# Antibody changes against the ribosomal-processing cysteine protease Prp

Target, Prp from *Phascolarctobacterium*: MIRYELNMTPNDIDLKIAGHDEEHSKEFHAVCGMVSAVSQSCVYGIVHFCDDYELAEYAPGRIRVKAKNQPTARALCLSCVAGLNAIKQQFPSDFEG

Starting antibody Fv, heavy (H:) and light (L:) chains each numbered sequentially: VH: EVQLQESGPSLVKPSQTLSLTCSVTGVSINNFVWNWIRKFPGNKFEYMGYIFDPSYISYNPSLKSRISFTRDTSKNQFYLKLNSVTTEDTATYYCAILQLGIWGAGTTVTVSS VL: DVVMTQSPVSLPVSLGDQASISCRSSQSRLNDNGYSNLHWFLQKPGQSPKLLIYKNSNRASGVPDRFSGSGSGTDFTFKISRVEAEDLGVYFCFQKFQSYYTFGGGTKLEIK

Folding the sequences together gives this model.
């Protein structure tokens, strides 16, 4: 099942996204594609615009981005979570929690 | 324990294509942005660009018509091709993870008839 | 285009002297409130570049505390408090601007 968590303090961002590489059904496969597109867009924005970050995990179905809480990184990560929230609202049974 | 090593020809004739390989040990190439940089005679560095993955590559605009980057995750290598070289492309070429300050040893390429 | 201007081009010093190198960026990073990260490295003849200072003022692992960096915005300074013979070489600043890195022209540290 797909899971994501954003932990944000005044100084630091920690974004985790996982479970989007599993194959259960045709619907789940399509939802994983949506999650991958949203999460990949966030990673590319971080790579392009930021210099205070680490890709602590970056593999199929497993992403962890750590960054300093600067305006650009914050906007990218919040936008990513907003997209994931919208997907989860439409397909709640494909997510944990 | 991360090591980068550039390899390729030391001499290339004008108008030919320069092909270089960066071999990576100690880390998977998937997790990092991989840079190519060259140093001209006279201690001038030029950033050539980066590859993150096959869908996300950035080239220095001054080189964009002549340069391409690729990678092979099964070999843990990434590659530079520079077409239509001239003597002005004579330089020492480096691969690097600039974010971590990790550079290869460099490989000197001379473009000469 | 961002231009990194580094001065002086050559810096002759005596052993034990302080050395100071200036780096100026033609523009600050867009879209960041209060962060402009600049880095410093040394290249000795025949060797690969060695990172000394990252993110303005942080020393890289194994770098002696006689090396320091400071500055913000567009103006940055690198200092060696007591120059030693092994400090010879060319010092460079560099900075990421969006997806690109830009390098200073270098400062050659020479012992008198």
């Amino acid at each position: 099942m797909i899971r994501y968590e954003l932990n944000m303090t005044p100084n630091d961002i920690d974004l985790k996204i996982a479970g989007h590489d599993e194959e259960h059904s045709k619907e789940f496969h399509a939802v994983c594609g949506m999650v991958s597109a949203v999460s990949q867009s966030c990673v590319y924005g971080i790579v392009h615009f930021c210099d205070d970050y680490e890709l602590a995990e970056y593999a199929p179905g497993r992403i962890r981005v750590k960054a300093k809480n600067q305006p650009t990184a914050r906007a990218l990560c919040l936008s990513c979570v907003a997209g994931l929230n919208a997907i989860k609202q439409q397909f709640p049974s494909d997510f944990e929690g | 324990e991360v090591q980068l090593q550039e390899s390729g020809p030391s001499l290339v004739k004008p108008s030919q294509t320069l092909s270089l390989t960066c071999s990576v040990t100690g880390v998977s190439i998937n997790n990092f942005v991989w840079n190519w940089i060259r140093k001209f005679p006279g201690n001038k560095f030029e950033y050539m660009g980066y590859i993150f993955d096959p869908s996300y590559i950035s080239y220095n605009p001054s080189l964009k018509s002549r340069i391409s980057f690729t990678r092979d995750t099964s070999k843990n290598q990434f590659y530079l091709k520079l077409n239509s070289v001239t003597t002005e492309d004579t330089a020492t070429y480096y691969c690097a993870i600039l974010q971590l300050g990790i550079w290869g040893a460099g490989t000197t390429v001379t473009v000469s008839s | 285009d961002v231009v990194m201007t580094q001065s002086p081009v050559s810096l002759p010093v005596s052993l034990g002297d302080q050395a100071s190198i200036s780096c100026r960026s033609s523009q600050s990073r867009l879209n960041d409130n209060g962060y402009s990260n600049l880095h410093w490295f040394l290249q000795k003849p025949g060797q690969s570049p060695k990172l000394l200072i990252y993110k303005n003022s942080n020393r890289a692992s194994g770098v002696p505390d006689r090396f320091s960096g400071s500055g913000s915005g567009t103006d940055f300074t690198f200092k060696i408090s007591r120059v030693e013979a092994e400090d010879l070489g060319v010092y460079f600043c560099f900075q990421k601007f969006q997806s690109y890195y830009t390098f200073g022209g270098g400062t050659k540290l020479e012992i008198k």

All structures and binding outcomes here are computed predictions, and none has been measured.

## H:Y56Q/L:K55Y

H:Y56, in CDR-H2, touches target Y44, V47 and H48, while L:K55, in CDR-L2, forms a salt bridge with target D52. Predicted binding is about the same, and the starting design remains the running best. The glutamine keeps only Y44, and the new tyrosine hydrogen-bonds to the backbone of D51 and D52, so gains may offset losses.

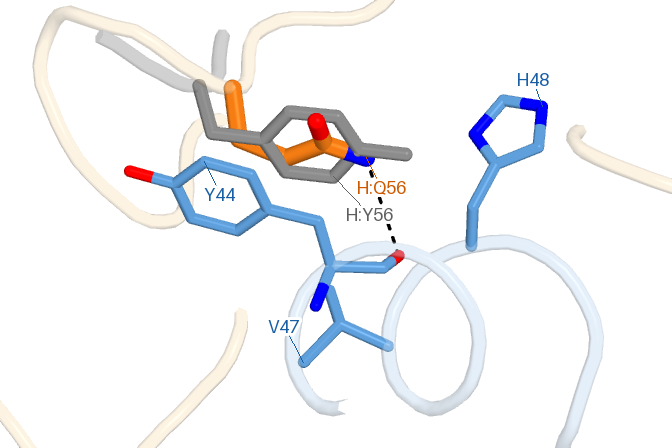
H:Y56Q beside target Y44, V47 and H48, with the old side chain gray, the new one orange and target residues blue. These views use one predicted model apiece and draw its polar contacts as dashes; the description keeps to bonds found in a majority of the models.

## H:F52V/H:S55E/L:D32Y

H:F52 lies against a hydrophobic patch made of target V43, Y44, V47, L55 and Y58. H:S55 grazes Y44, and L:D32 brushes Q70, P71 and T72. This mutant is strongly disfavored by the calculation and has no reliable placement. Valine may be too short to cover the patch, though either other change could contribute.

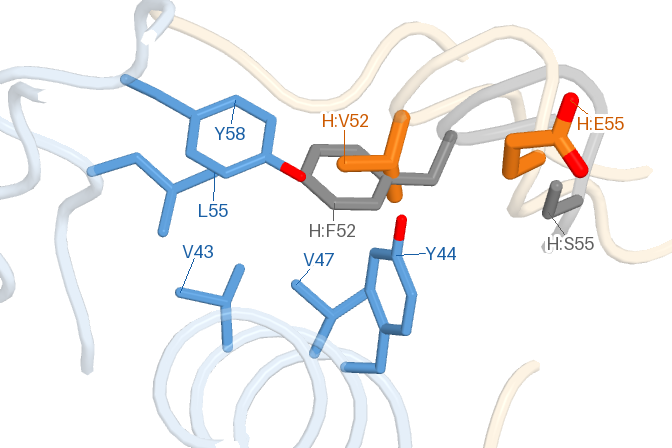
H:F52V/H:S55E with target V43, Y44, V47, L55 and Y58.

## H:N31V

H:N31, in CDR-H1, only skims target L55, A56 and Y58. The mutant ranks level with the running best and is not kept. Valine remains in light contact with L55 and Y58, probably too peripheral to matter much here.

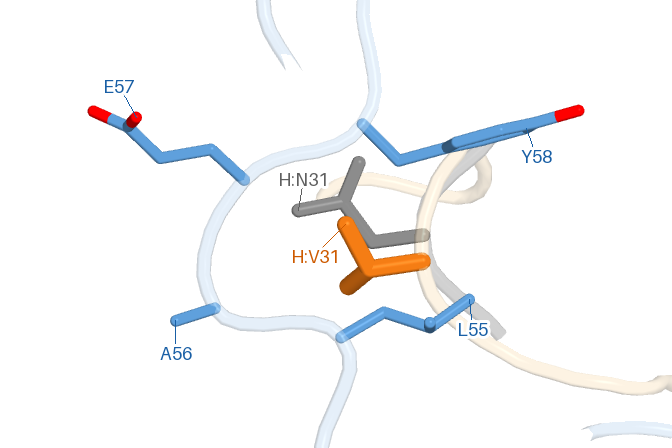
H:N31V near target L55, A56, E57 and Y58.

## H:F52H

The phenylalanine on the target's hydrophobic patch now changes alone, to histidine. Predicted binding is far weaker, and the complex cannot be modelled with confidence. A ring alone evidently does not suffice: burying histidine's polar nitrogens against valine and leucine is probably costly.

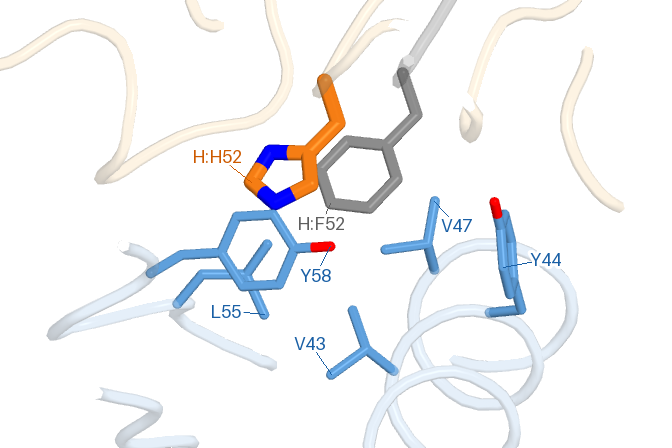
H:F52H with target V43, Y44, V47, L55 and Y58.

## H:F52L/H:S58D/H:Q99G

H:F52 covers the patch, H:S58 has no lasting contact, and H:Q99, in CDR-H3, touches target Y53 and hydrogen-bonds to its backbone. The calculation finds little difference, so the running best stands. Leucine retains Y44 and Y58, aspartate grazes H48, and glycine loses Y53. H:D53 gains a hydrogen bond to target Y58, which may compensate. Leucine's nonpolar bulk seems an adequate substitute in this combination.

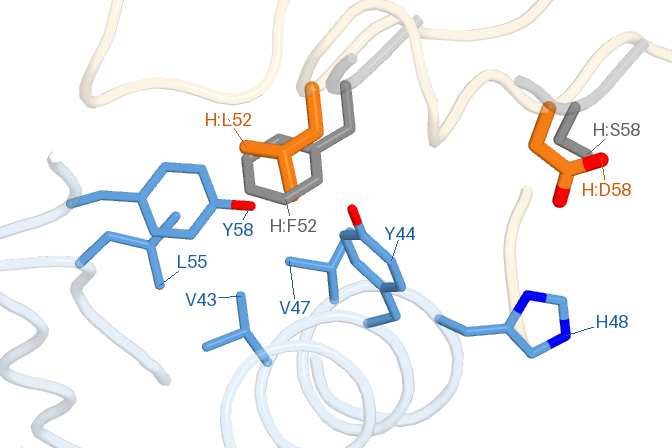
H:F52L/H:S58D with target V43, Y44, V47, H48, L55 and Y58.

## H:N31F/L:Y35D/L:K96W

H:N31 skims the target strand around L55, and L:Y35 touches Q70. L:K96, in CDR-L3, hydrogen-bonds to the backbone of target V47 and C50 and rests against D51. The mutant is predicted to bind far worse, with no dependable binding geometry. Tryptophan may crowd a polar site, and the added aspartate may repel the acidic target loop, but the effects cannot be separated.

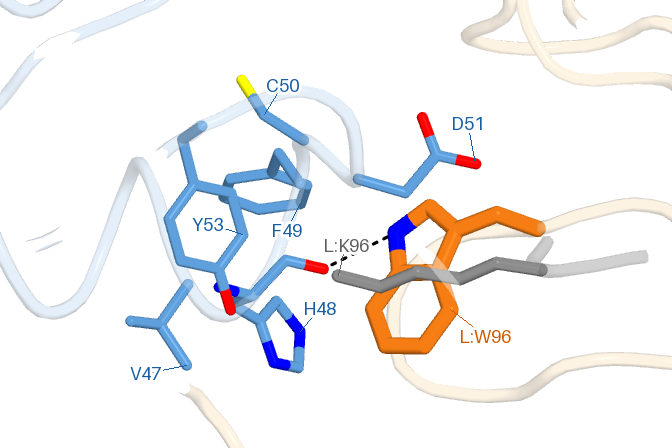
L:K96W with target V47, H48, F49, C50, D51 and Y53.

## L:N37T

L:N37, in CDR-L1, hydrogen-bonds to target D51. This mutant ranks better and becomes the running best. Threonine still touches D51 but gives up the bond, while L:K96 forms a salt bridge with D51 and H:N31 bonds to the backbone of target L55. The shorter side chain may let the carboxylate reach a charged partner.

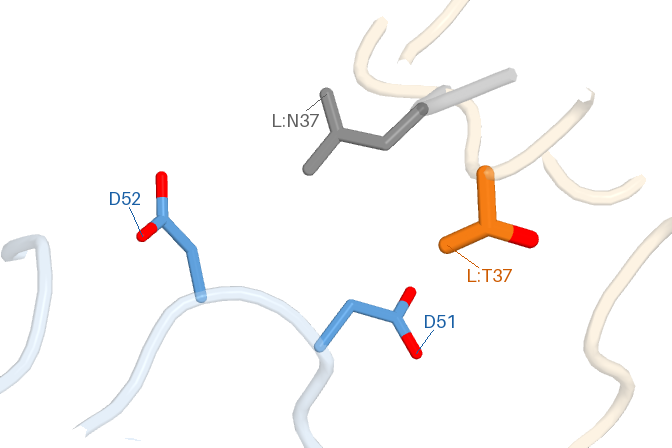
L:N37T beside target D51 and D52.

## H:Y50K/H:F52H

H:Y50 lightly contacts target H48, and H:F52 occupies the hydrophobic patch. The calculation heavily disfavors the pair and yields no trustworthy complex. Histidine alone was similarly damaging, so little can be learned about the lysine.

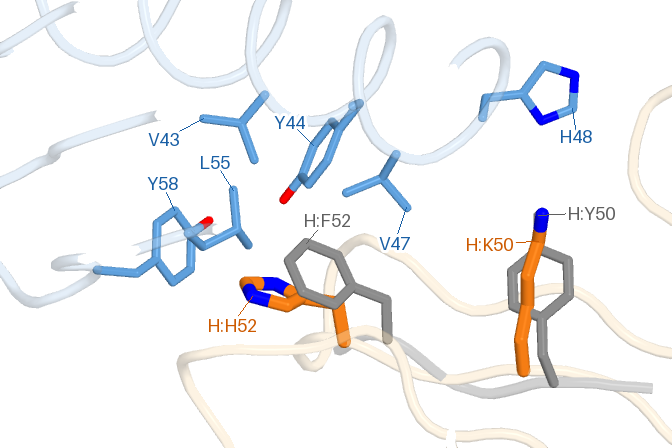
H:Y50K/H:F52H with target V43, Y44, V47, H48, L55 and Y58.

## H:F52Y/L:T37D/L:K55R

H:F52 sits on the patch, L:T37 touches target D51, and L:K55 pairs with D52. The mutant is predicted to bind much more weakly, and its position on the target is uncertain. An aspartate beside D51 should be repelled, and tyrosine may bury its hydroxyl unfavorably. Arginine preserves the charge, but no change is tested alone.

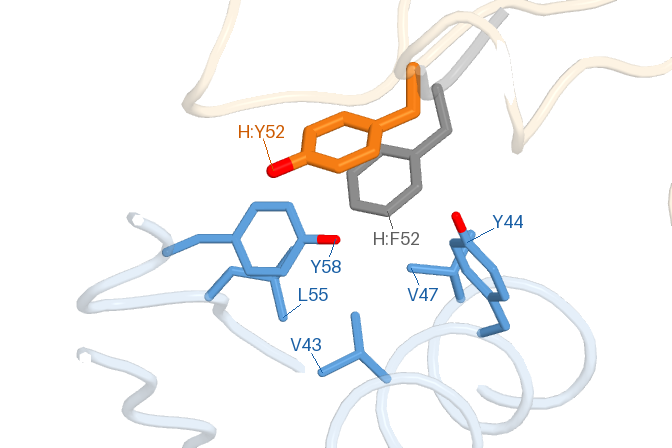
H:F52Y overlaid on the earlier design's pose, with target V43, Y44, V47, L55 and Y58.

## H:N31V/H:Q99R

H:N31 and H:Q99 hydrogen-bond to the backbone of target L55 and Y53, respectively. Predicted binding is stronger, and both changes enter the running best. Valine rests against L55, and neighboring H:N30 gains a bond to the backbone of Y58. Arginine lies along D51 and Y53, bonding to both backbones and to the Y53 side chain. A long, positive donor plausibly suits this acidic region. Valine alone was neutral in an earlier background, which points toward arginine without proving its role.

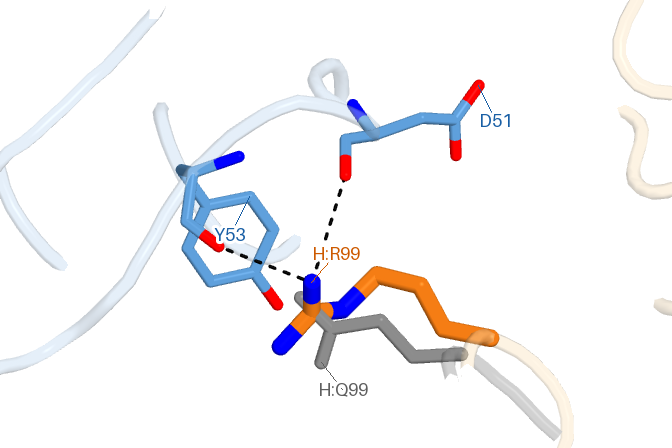
H:Q99R with target D51 and Y53.

## H:Y56F/L:R29L/L:D32V

H:Y56 touches target Y44 and V47 and hydrogen-bonds to H48 and the Y44 backbone. L:R29 no longer has a steady contact, and L:D32 bonds through its backbone to T72. The mutant is predicted to bind more tightly, so all three changes are carried forward. Phenylalanine lies against Y44, V47 and H48, while H:Y50 takes over hydrogen bonding to H48. Leucine makes no lasting contact, and valine grazes P71 and T72, with L:N33 now touching P71. The lost hydroxyl appears dispensable, but the gain belongs to the set.

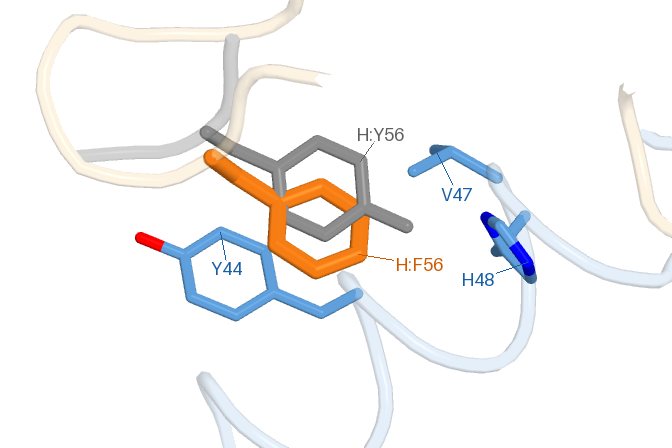
H:Y56F with target Y44, V47 and H48.

## H:F52R/L:Y35Q/L:K96Y

H:F52 covers the patch, while L:Y35 now hydrogen-bonds to target D51 and L:K96 forms a salt bridge with it. This mutant ranks far worse and cannot be placed reliably. It brings charge to a hydrophobic surface and replaces partners of D51, and either could explain the decline.

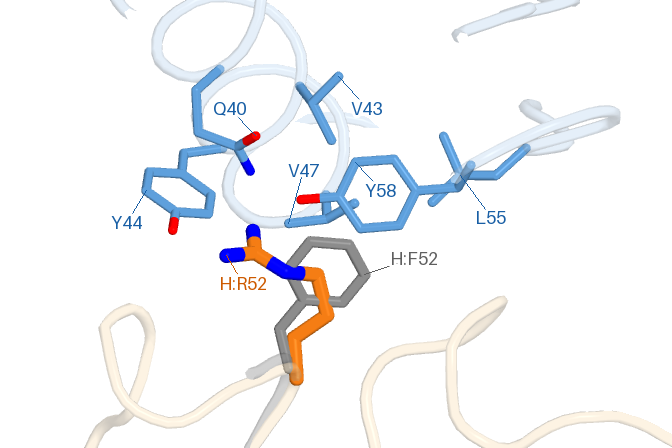
H:F52R overlaid on the earlier design's pose, with target Q40, V43, Y44, V47, L55 and Y58.

## H:R99D

H:R99 touches target D51 and Y53 and hydrogen-bonds to Y53. With the charge reversed, predicted binding is much weaker. Aspartate loses those contacts and sits close to the like charge of D51. Since glycine was tolerated here in an earlier combination, repulsion probably adds to the cost of the lost contacts.

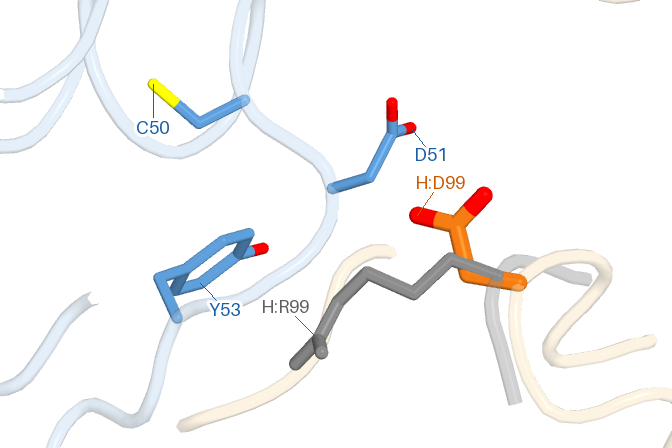
H:R99D near target C50, D51 and Y53.

## H:Y50L/H:F52W/L:Q98L

H:Y50 and the backbone of L:Q98 both hydrogen-bond to target H48, and H:F52 fills the patch. The mutant is predicted to bind worse and is set aside. Tryptophan reaches the same residues as phenylalanine, and L:L98 touches target F49. However, H:L50 loses H48, and H:N30 loses its bond to Y58. These losses may outweigh new bonds from L:K96 to C50 and L:S99 to H48.

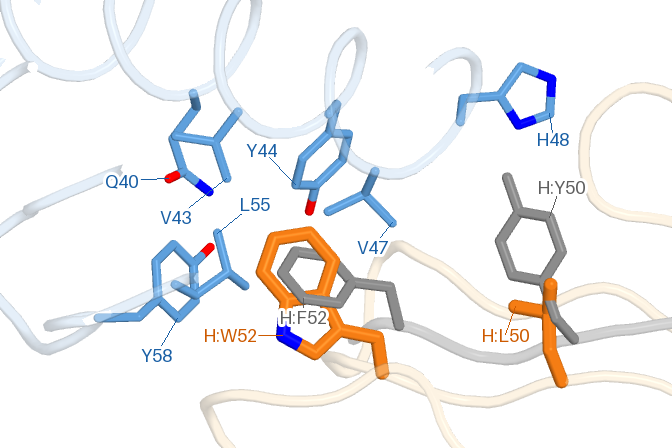
H:Y50L/H:F52W with target Q40, V43, Y44, V47, H48, L55 and Y58.

## H:W34L/L:K96H

H:W34, in CDR-H1, has no persistent target contact, and L:K96 forms a salt bridge with target D51. The calculation favors this mutant, making it the running best. Histidine hydrogen-bonds to D51, while leucine stays out of contact. H:V31 now also touches target Y58, and L:Q98 touches F49. A subtle shift in the loops is possible, but the contacts do not reveal which change helps.

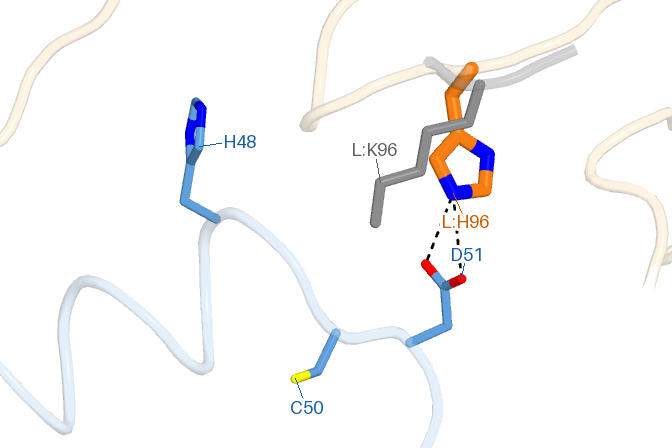
L:K96H with target H48, C50 and D51.

## What the target wants

The best design overall carries H:N31V/H:W34L/H:Y56F/H:Q99R and L:R29L/L:D32V/L:N37T/L:K96H. It is predicted to bind far better than the start, with a confidently modelled interface.

Its sequence: VH: EVQLQESGPSLVKPSQTLSLTCSVTGVSINVFVLNWIRKFPGNKFEYMGYIFDPSFISYNPSLKSRISFTRDTSKNQFYLKLNSVTTEDTATYYCAILRLGIWGAGTTVTVSS VL: DVVMTQSPVSLPVSLGDQASISCRSSQSLLNVNGYSTLHWFLQKPGQSPKLLIYKNSNRASGVPDRFSGSGSGTDFTFKISRVEAEDLGVYFCFQHFQSYYTFGGGTKLEIK

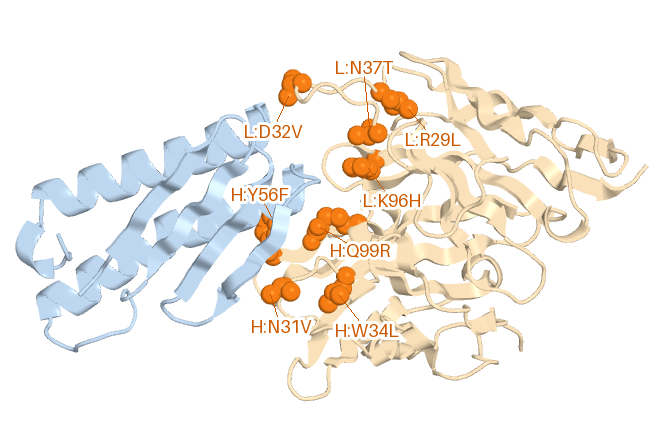
The final complex, with the target pale blue, the antibody pale orange and side chains that differ from the start as orange spheres.

The predictions favor nonpolar cover for target V43, Y44, V47, L55 and Y58. Phenylalanine at H:52 is central, flanked by H:V31, H:V33 and H:F56. Leucine at H:52 is tolerated in one combination, whereas histidine is disfavored even alone. Mutants carrying valine, tyrosine, arginine or tryptophan there also rank worse, though always with other changes.

Around this patch, the favored design supplies hydrogen bonds: H:Y50 and CDR-L3 to target H48, H:D53 to Y44, H:N30 to the Y58 backbone, and L:N33 to T72.

At target D51, D52 and Y53, the predictions favor donors and positive charge, provided by H:R99, L:Y35, L:H96 and L:K55, with a compact threonine at L:37. They argue against negative charge near D51, most clearly at H:99, and, less certainly, against large aromatics at L:96.